# Mutating a nanobody against a Xanthomonas lytic transglycosylase domain-containing protein

Target, a lytic transglycosylase domain-containing protein from Xanthomonas: MLLEFMDLAQQCAPTVAPQTMAALVQVESGFNPYAVGVVDGRLARQPVNLEEAVATAQQLEAGGWNFSLGIAQVNRHNLPKYKLTYAQAFDACANLRVGRD

Starting nanobody, numbered sequentially along the chain: QVQLQESGGGLVQAGGSLRLSCAASGHISSIDSIGWFRQAPGKEREFVGAINWGDGATSYADSVKDRFTISRDNAKNTVYLEMNNLKPEDTAVYYCAALFLKNPRGDNEILYLYWGQGTQVTVSS

Here is the predicted structure of the unmutated complex.
């Protein structure tokens, strides 16, 4: 897990030291690529796969919630700027790349 | 807690119409929104549309916009998905899902996503 993450971080966000990225990701999501963080709320259970994560994000949007997605907790309002769908935002590499910008 | 029961699925010819129902019971005052999702064989579950429980605001996936309408009957605590101009590509199991709130006071709402059992829609050419 951690060694595999270090390789991913180097590939996807090379402008940040992998150890620094690992510390941030630990705090943000505990290395969970499917994590969803709700502003002014919390999910009783986090998604455990991509299908569930995307459905959760879409339902939260329908309810008017603000939330952050994925391993680096990218806020949903940043996704249009990078032309990312929810499914793409949960991809760890895409998430790391957007999350540092 | 909340119970969701979908109904109204079936076989329909292309170009036809069908109305699905999602009946909610239990702690319905805690419902934040009801969404519709569908899953075709071998594919991932995809969003169709949703309705906010409080103000009735609706949203739709682009693929069904202008063909599908979501409405709510407050007296029956039922959400409908009216599907018009159906295409073979609309064939799927349709699920409703409720986002509901536990302890809906203060700054820390506890949110639950609860799924119904699903109802089959088959659109023949």
């Amino acid at each position: 897990m951690l060694l595999e993450f270090m390789d991913l971080a180097q590939q996807c966000a090379p402008t940040v030291a992998p150890q620094t990225m690992a510390a941030l990701v630990q705090v943000e999501s505990g290395f969970n690529p499917y994590a969803v963080g709700v502003v002014d709320g919390r999910l009783a259970r986090q998604p455990v796969n991509l299908e569930e994560a995307v459905a959760t994000a879409q339902q939260l949007e329908a309810g008017g919630w603000n939330f952050s997605l994925g391993i680096a907790q990218v806020n949903r309002h940043n996704l249009p700027k990078y032309k990312l769908t929810y499914a793409q935002a949960f991809d760890a590499c895409a998430n790391l790349r957007v999350g540092r910008d | 807690q909340v119970q969701l029961q979908e109904s109204g699925g079936g076989l329909v010819q292309a170009g036809g119409s069908l109305r699905l129902s999602c009946a909610a019971s239990g702690h319905i005052s805690s419902i934040d929104s009801i969404g519709w999702f569908r899953q075709a064989p071998g594919k991932e579950r995809e969003f169709v549309g949703a309705i906010n429980w409080g103000d009735g605001a609706t949203s739709y996936a682009d693929s069904v916009k202008d063909r599908f309408t979501i409405s709510r009957d407050n007296a029956k605590n039922t959400v409908y998905l009216e599907m018009n101009n159906l295409k073979p590509e609309d064939t799927a199991v349709y699920y409703c899902a409720a986002l509901f709130l536990k302890n809906p006071r203060g700054d820390n709402e506890i949110l639950y996503l609860y799924w119904g059992q699903g109802t089959q829609v088959t659109v023949s050419s």

All structures and binding outcomes here were computed, and none was backed by experiment.

## Step 1: Leu99 to His

Changing Leu99 in the nanobody's CDR3 to His was predicted to weaken binding sharply. The leucine had rested against target Gln59 and Leu60, whereas the variant could not be placed reliably on the target. A polar, rigid ring was probably a poor substitute for a flexible hydrocarbon there.

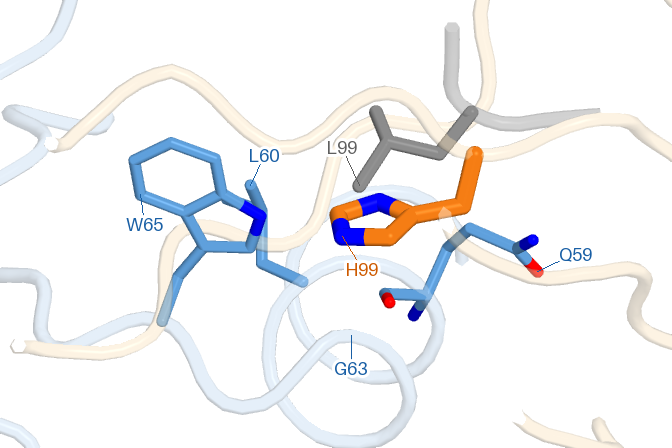
Leu99 to His, overlaid on the earlier pose near target Gln59, Leu60 and Trp65, with the old side chain gray, the new one orange and target residues blue. Here and below, any dashes link polar atoms that lie close in one sampled model; the discussion ignores those that don't recur across predictions.

## Step 2: Glu109 to Ser

Mutating CDR3 Glu109 to Ser gave a large predicted gain. Both residues made backbone hydrogen bonds to target Asp40 and Arg42 and touched Trp65. Elsewhere, nanobody Leu111 lost its packing against Arg42, but nanobody Arg105 now lay against Trp65 and hydrogen-bonded to the target's Gly63 backbone. Removing a long, negative side chain near Asp40 may have eased repulsion and let the loop settle. Ser109 was carried forward.

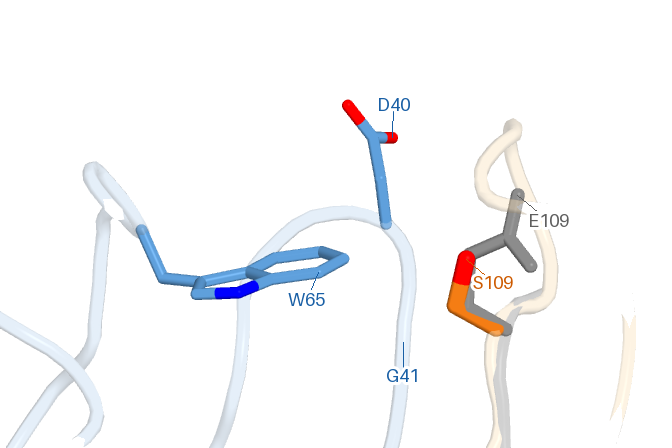
Glu109 to Ser, beside target Asp40, Gly41 and Trp65.

## Step 3: Leu111 to Phe

With Phe replacing CDR3 Leu111, predicted affinity was much lower. The ring kept leucine's contacts with target Val38 and Trp65 and its backbone bonds to Arg42 and Ala44, and also reached Leu43 and Leu60. However, CDR1 suffered: Asp32 lost its packing against target Trp65, and Ser33 lost a backbone bond to Gln59 and its contact with Ala62. The extra bulk seemed to pry the neighbouring interface apart.

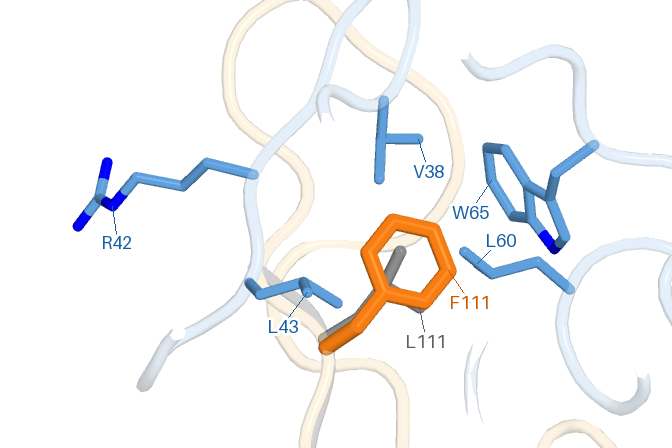
Leu111 to Phe, among target Val38, Arg42, Leu43, Leu60 and Trp65.

## Step 4: Ser109 to Thr

Swapping nanobody Ser109 for Thr left predicted affinity essentially unchanged. Threonine kept the backbone bonds to target Asp40 and Arg42 and the Trp65 contact, although nanobody Leu101 slipped off Trp65. An extra methyl group appeared tolerable but unhelpful, and serine stayed.

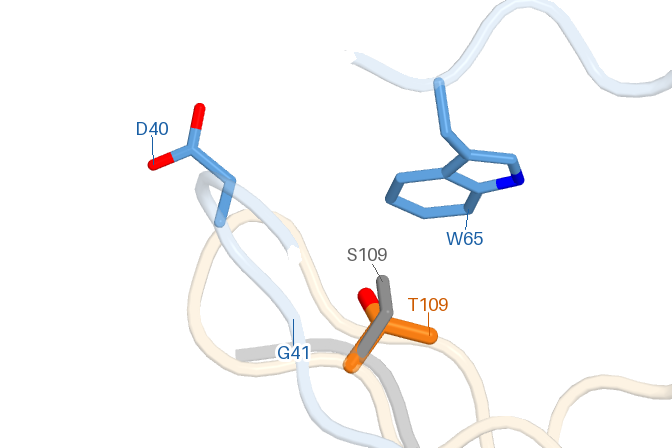
Ser109 to Thr, next to target Asp40, Gly41 and Trp65.

## Step 5: Leu111 to Gly

The nanobody's Leu111 to Gly mutation ranked worse than the best design so far. The binding pose changed, and glycine only grazed target Leu43, without leucine's packing against Val38 and Trp65 or its backbone bonds to Arg42 and Ala44. The side chain probably helped hold this stretch of backbone in register.

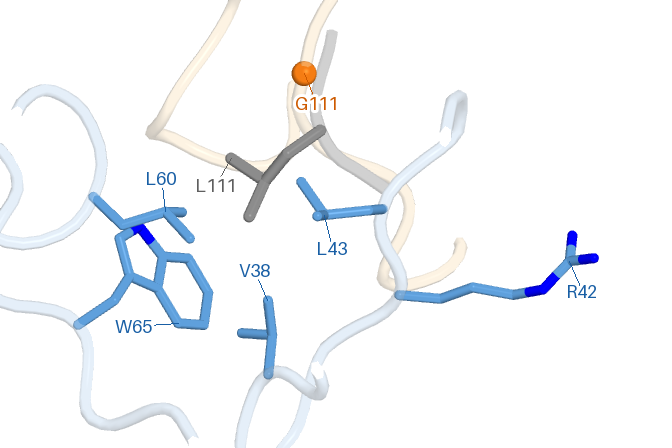
Leu111 to Gly, with target Val38, Arg42, Leu43, Leu60 and Trp65.

## Step 6: Leu111 to Gln

Putting Gln in place of nanobody Leu111 was expected to reduce affinity greatly, and no dependable binding geometry emerged. Glutamine is close to leucine in size, but its amide needs hydrogen-bond partners, which the greasy surface of target Val38 and Trp65 was unlikely to supply.

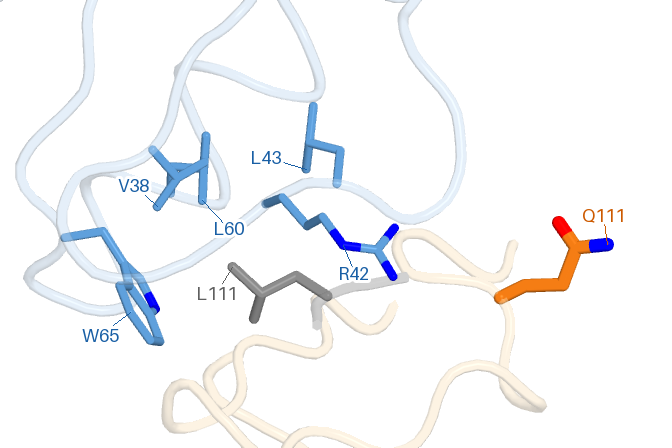
Leu111 to Gln, overlaid on the earlier pose among target Val38, Arg42, Leu43, Leu60 and Trp65.

## Step 7: Leu99 to Tyr

Nanobody Leu99 to Tyr brought a large predicted loss. The modelled complex became too uncertain to show what replaced leucine's packing against target Gln59 and Leu60. Together with histidine, this suggested that the spot against the target helix did not suit polar aromatic rings.

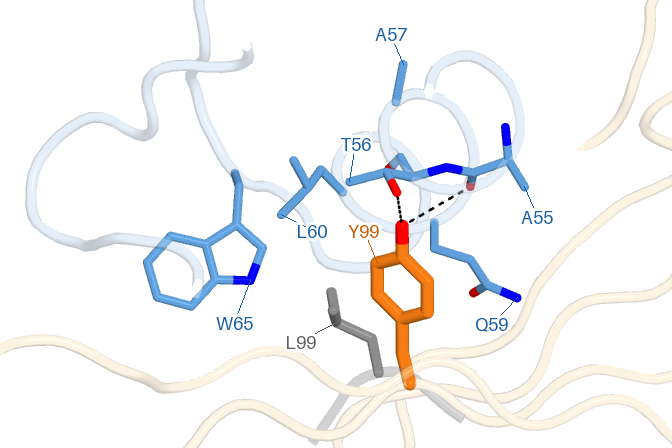
Leu99 to Tyr, near target Ala55, Thr56, Gln59, Leu60 and Trp65.

## Step 8: Asp107 to Asn

The CDR3 mutation Asp107 to Asn ranked about level with the best design so far and was not kept. Aspartate had only skimmed target Asp40, and asparagine skimmed Asp40 and Gly41. With so little contact, removing the charge apparently mattered little.

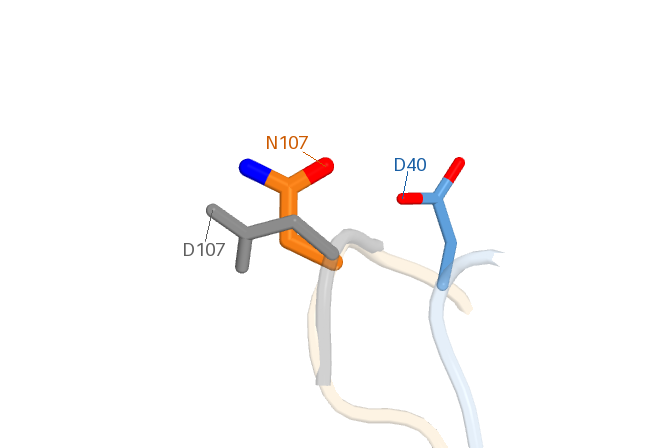
Asp107 to Asn, beside target Asp40.

## Step 9: Asp32 to Ala

Trimming CDR1 Asp32 to Ala made no clear difference to predicted binding. Aspartate had hydrogen-bonded to target Trp65 and leaned against it, while alanine merely brushed Gly63 and Trp65. The bond may have been worth little because water could replace it. Asp32 remained.

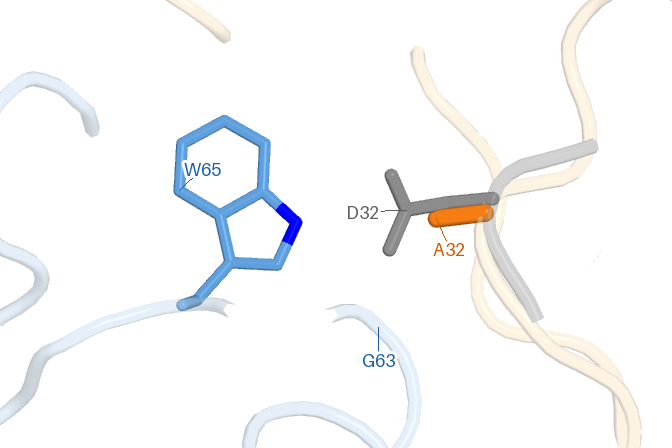
Asp32 to Ala, near target Gly63 and Trp65.

## Step 10: Ser33 to Phe

Replacing CDR1 Ser33 with Phe was predicted to weaken binding severely. Serine had sat against target Ala62 and hydrogen-bonded to both the backbone and side chain of Gln59. The variant had no trustworthy placement, plausibly because a bulky ring with no hydroxyl could neither fit so close to the helix nor maintain that network.

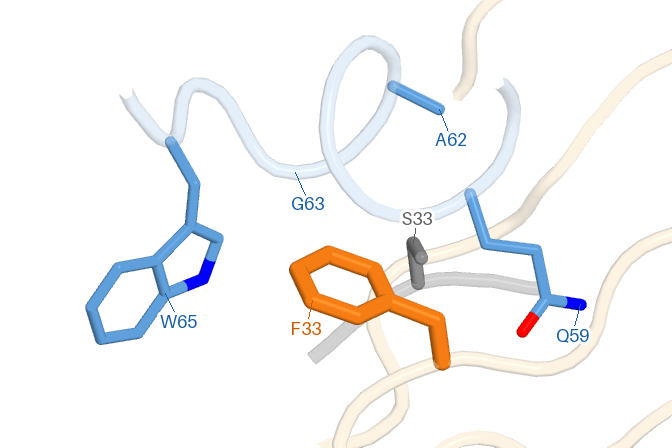
Ser33 to Phe, with target Gln59, Ala62, Gly63 and Trp65.

## Step 11: Leu111 to Tyr

With nanobody Leu111 changed to Tyr, the design ranked far worse, and its position on the target was uncertain. The space leucine filled beside target Val38 and Trp65 had already seemed tight for phenylalanine, and tyrosine added a polar hydroxyl to the same bulk.

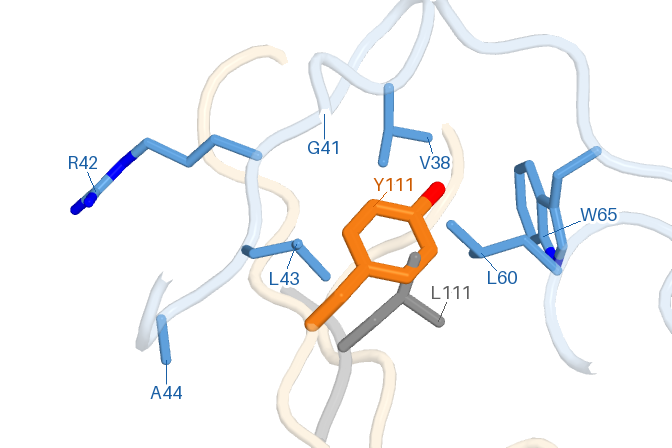
Leu111 to Tyr, among target Val38, Arg42, Leu43, Ala44, Leu60 and Trp65.

## Step 12: Leu99 to Pro

Predicted affinity was far lower when nanobody Leu99 became Pro, and no convincing complex formed in the model. Proline is nonpolar, but it probably lacked leucine's reach toward target Gln59 and Leu60. It also removes a backbone NH and may have distorted the base of CDR3.

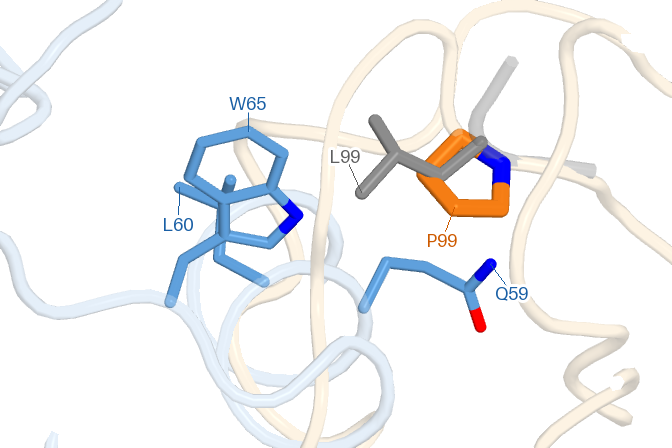
Leu99 to Pro, overlaid on the earlier pose beside target Gln59, Leu60 and Trp65.

## Step 13: Tyr112 to Asp

Changing CDR3 Tyr112 to Asp was expected to enhance affinity. Tyrosine had simply lain against target Ala44. Aspartate kept that contact and added a salt bridge to the target's Arg45, the likely source of the gain. Asp112 joined Ser109 in the best design so far.

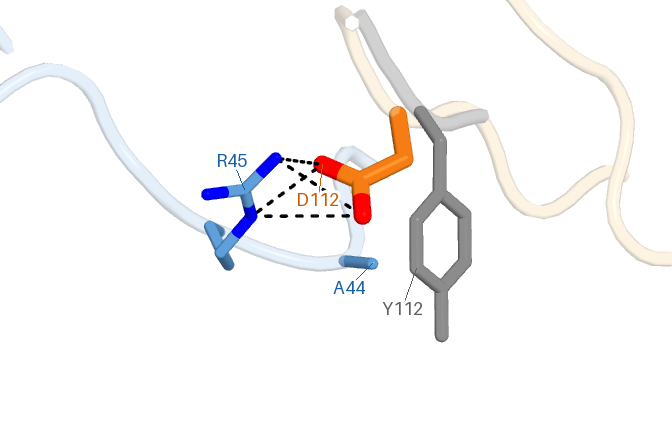
Tyr112 to Asp, next to target Ala44 and Arg45.

## Step 14: Leu111 to Phe

Nanobody Leu111 to Phe, now alongside Asp112, produced a large predicted loss. Phenylalanine preserved the backbone bonds to target Arg42 and Ala44 and the Trp65 contact, and added Val38 and Leu60. Meanwhile, nanobody Ser33 left target Ala62, Leu101 left Trp65, and Arg105 lost its bond to the Gly63 backbone. As in step 3, local gains seemed to come at the expense of the surrounding fit.

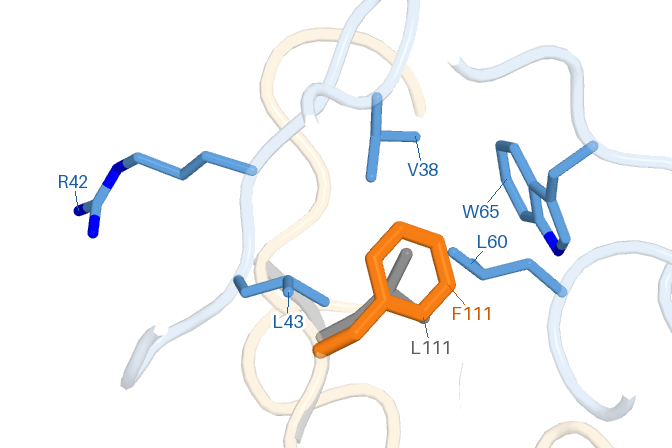
Leu111 to Phe, with target Val38, Arg42, Leu43, Leu60 and Trp65.

## Step 15: Asn108 to Ser

The CDR3 mutation Asn108 to Ser was neutral for predicted binding and was not adopted. Either residue bonded to target Asp40 backbone to backbone, an interaction that did not appear to depend on which side chain was present.

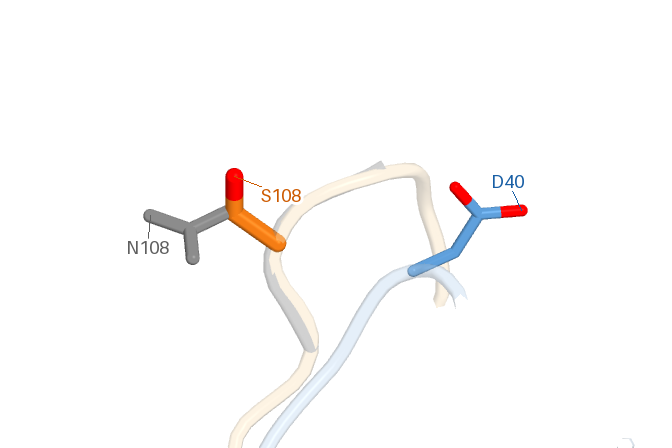
Asn108 to Ser, beside target Asp40.

## Step 16: Ser109 to Tyr

Enlarging nanobody Ser109 to Tyr was predicted to weaken binding. Its own contacts with target Asp40, Arg42 and Trp65 persisted, and nanobody Leu111 and Leu113 gained packing against Val38 and Thr56, respectively. But nanobody Arg105 let go of target Gly63 and Trp65, and Asn108 lost its backbone bond to Asp40. Arg105 had lacked those contacts with Glu109 too, suggesting that a small residue at 109 left it room to engage.

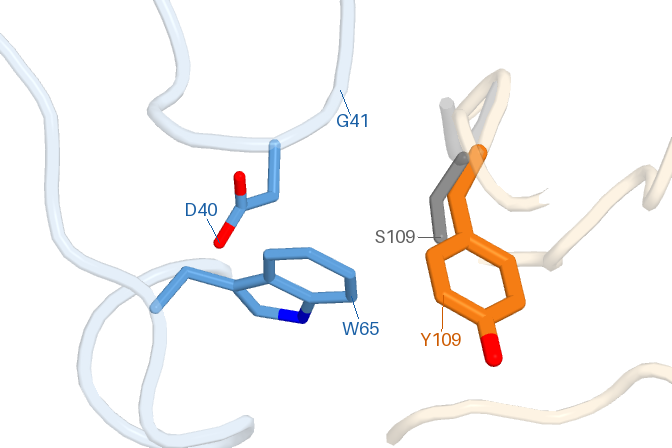
Ser109 to Tyr, near target Asp40, Gly41 and Trp65.

## Step 17: Gly35 to Leu

Substituting Leu for CDR1 Gly35 ranked much worse, with no reliable bound arrangement. Glycine's backbone had hydrogen-bonded to target Gln59, and a leucine side chain probably obstructed that close approach.

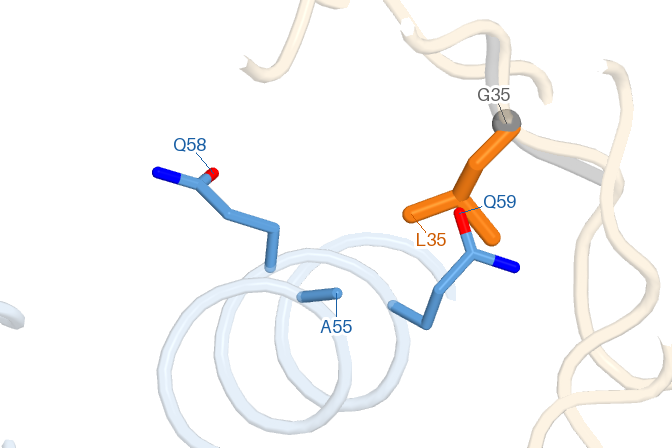
Gly35 to Leu, overlaid on the earlier pose near target Ala55, Gln58 and Gln59.

## The final design and what the target wants

The best design overall carried Glu109 to Ser and Tyr112 to Asp. It ranked far better than the starting nanobody, and its interface was predicted with confidence.

Final sequence: QVQLQESGGGLVQAGGSLRLSCAASGHISSIDSIGWFRQAPGKEREFVGAINWGDGATSYADSVKDRFTISRDNAKNTVYLEMNNLKPEDTAVYYCAALFLKNPRGDNSILDLYWGQGTQVTVSS

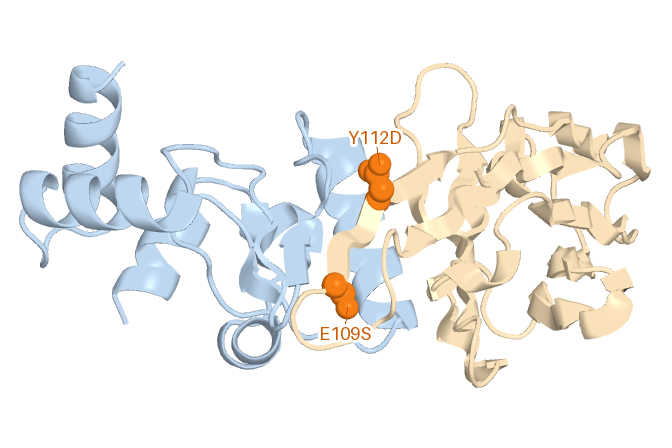
The final complex, with the target pale blue, the nanobody pale orange and the side chains that differ from the start as orange spheres.

The predictions favored a CDR3 whose backbone, at positions 108, 109 and 111, paired with target Asp40, Arg42 and Ala44. Along that stretch they preferred small, polar Ser or Thr at 109, with Arg105 reaching target Gly63 and Trp65. They also favored aliphatic leucine at 111 against Trp65, and acidic aspartate at 112 facing the target's Arg45.

Against the target helix, the models favored Leu99 beside Gln59 and Leu60, with small Ser33 and Gly35 hydrogen-bonding to Gln59. Framework Phe37, Phe47 and Trp115 also covered this helix, and the nanobody's own Arg45 formed a salt bridge with target Glu51, though none of these was varied. Nanobody positions 32, 107 and 108 each tolerated the one substitution tried.

The predictions argued against bulk at nanobody positions 33, 35 and 109, against His, Tyr or Pro at 99, and against aromatic residues, Gln or Gly at 111. A larger side chain that added contacts of its own could still rank far worse when neighbouring contacts were lost.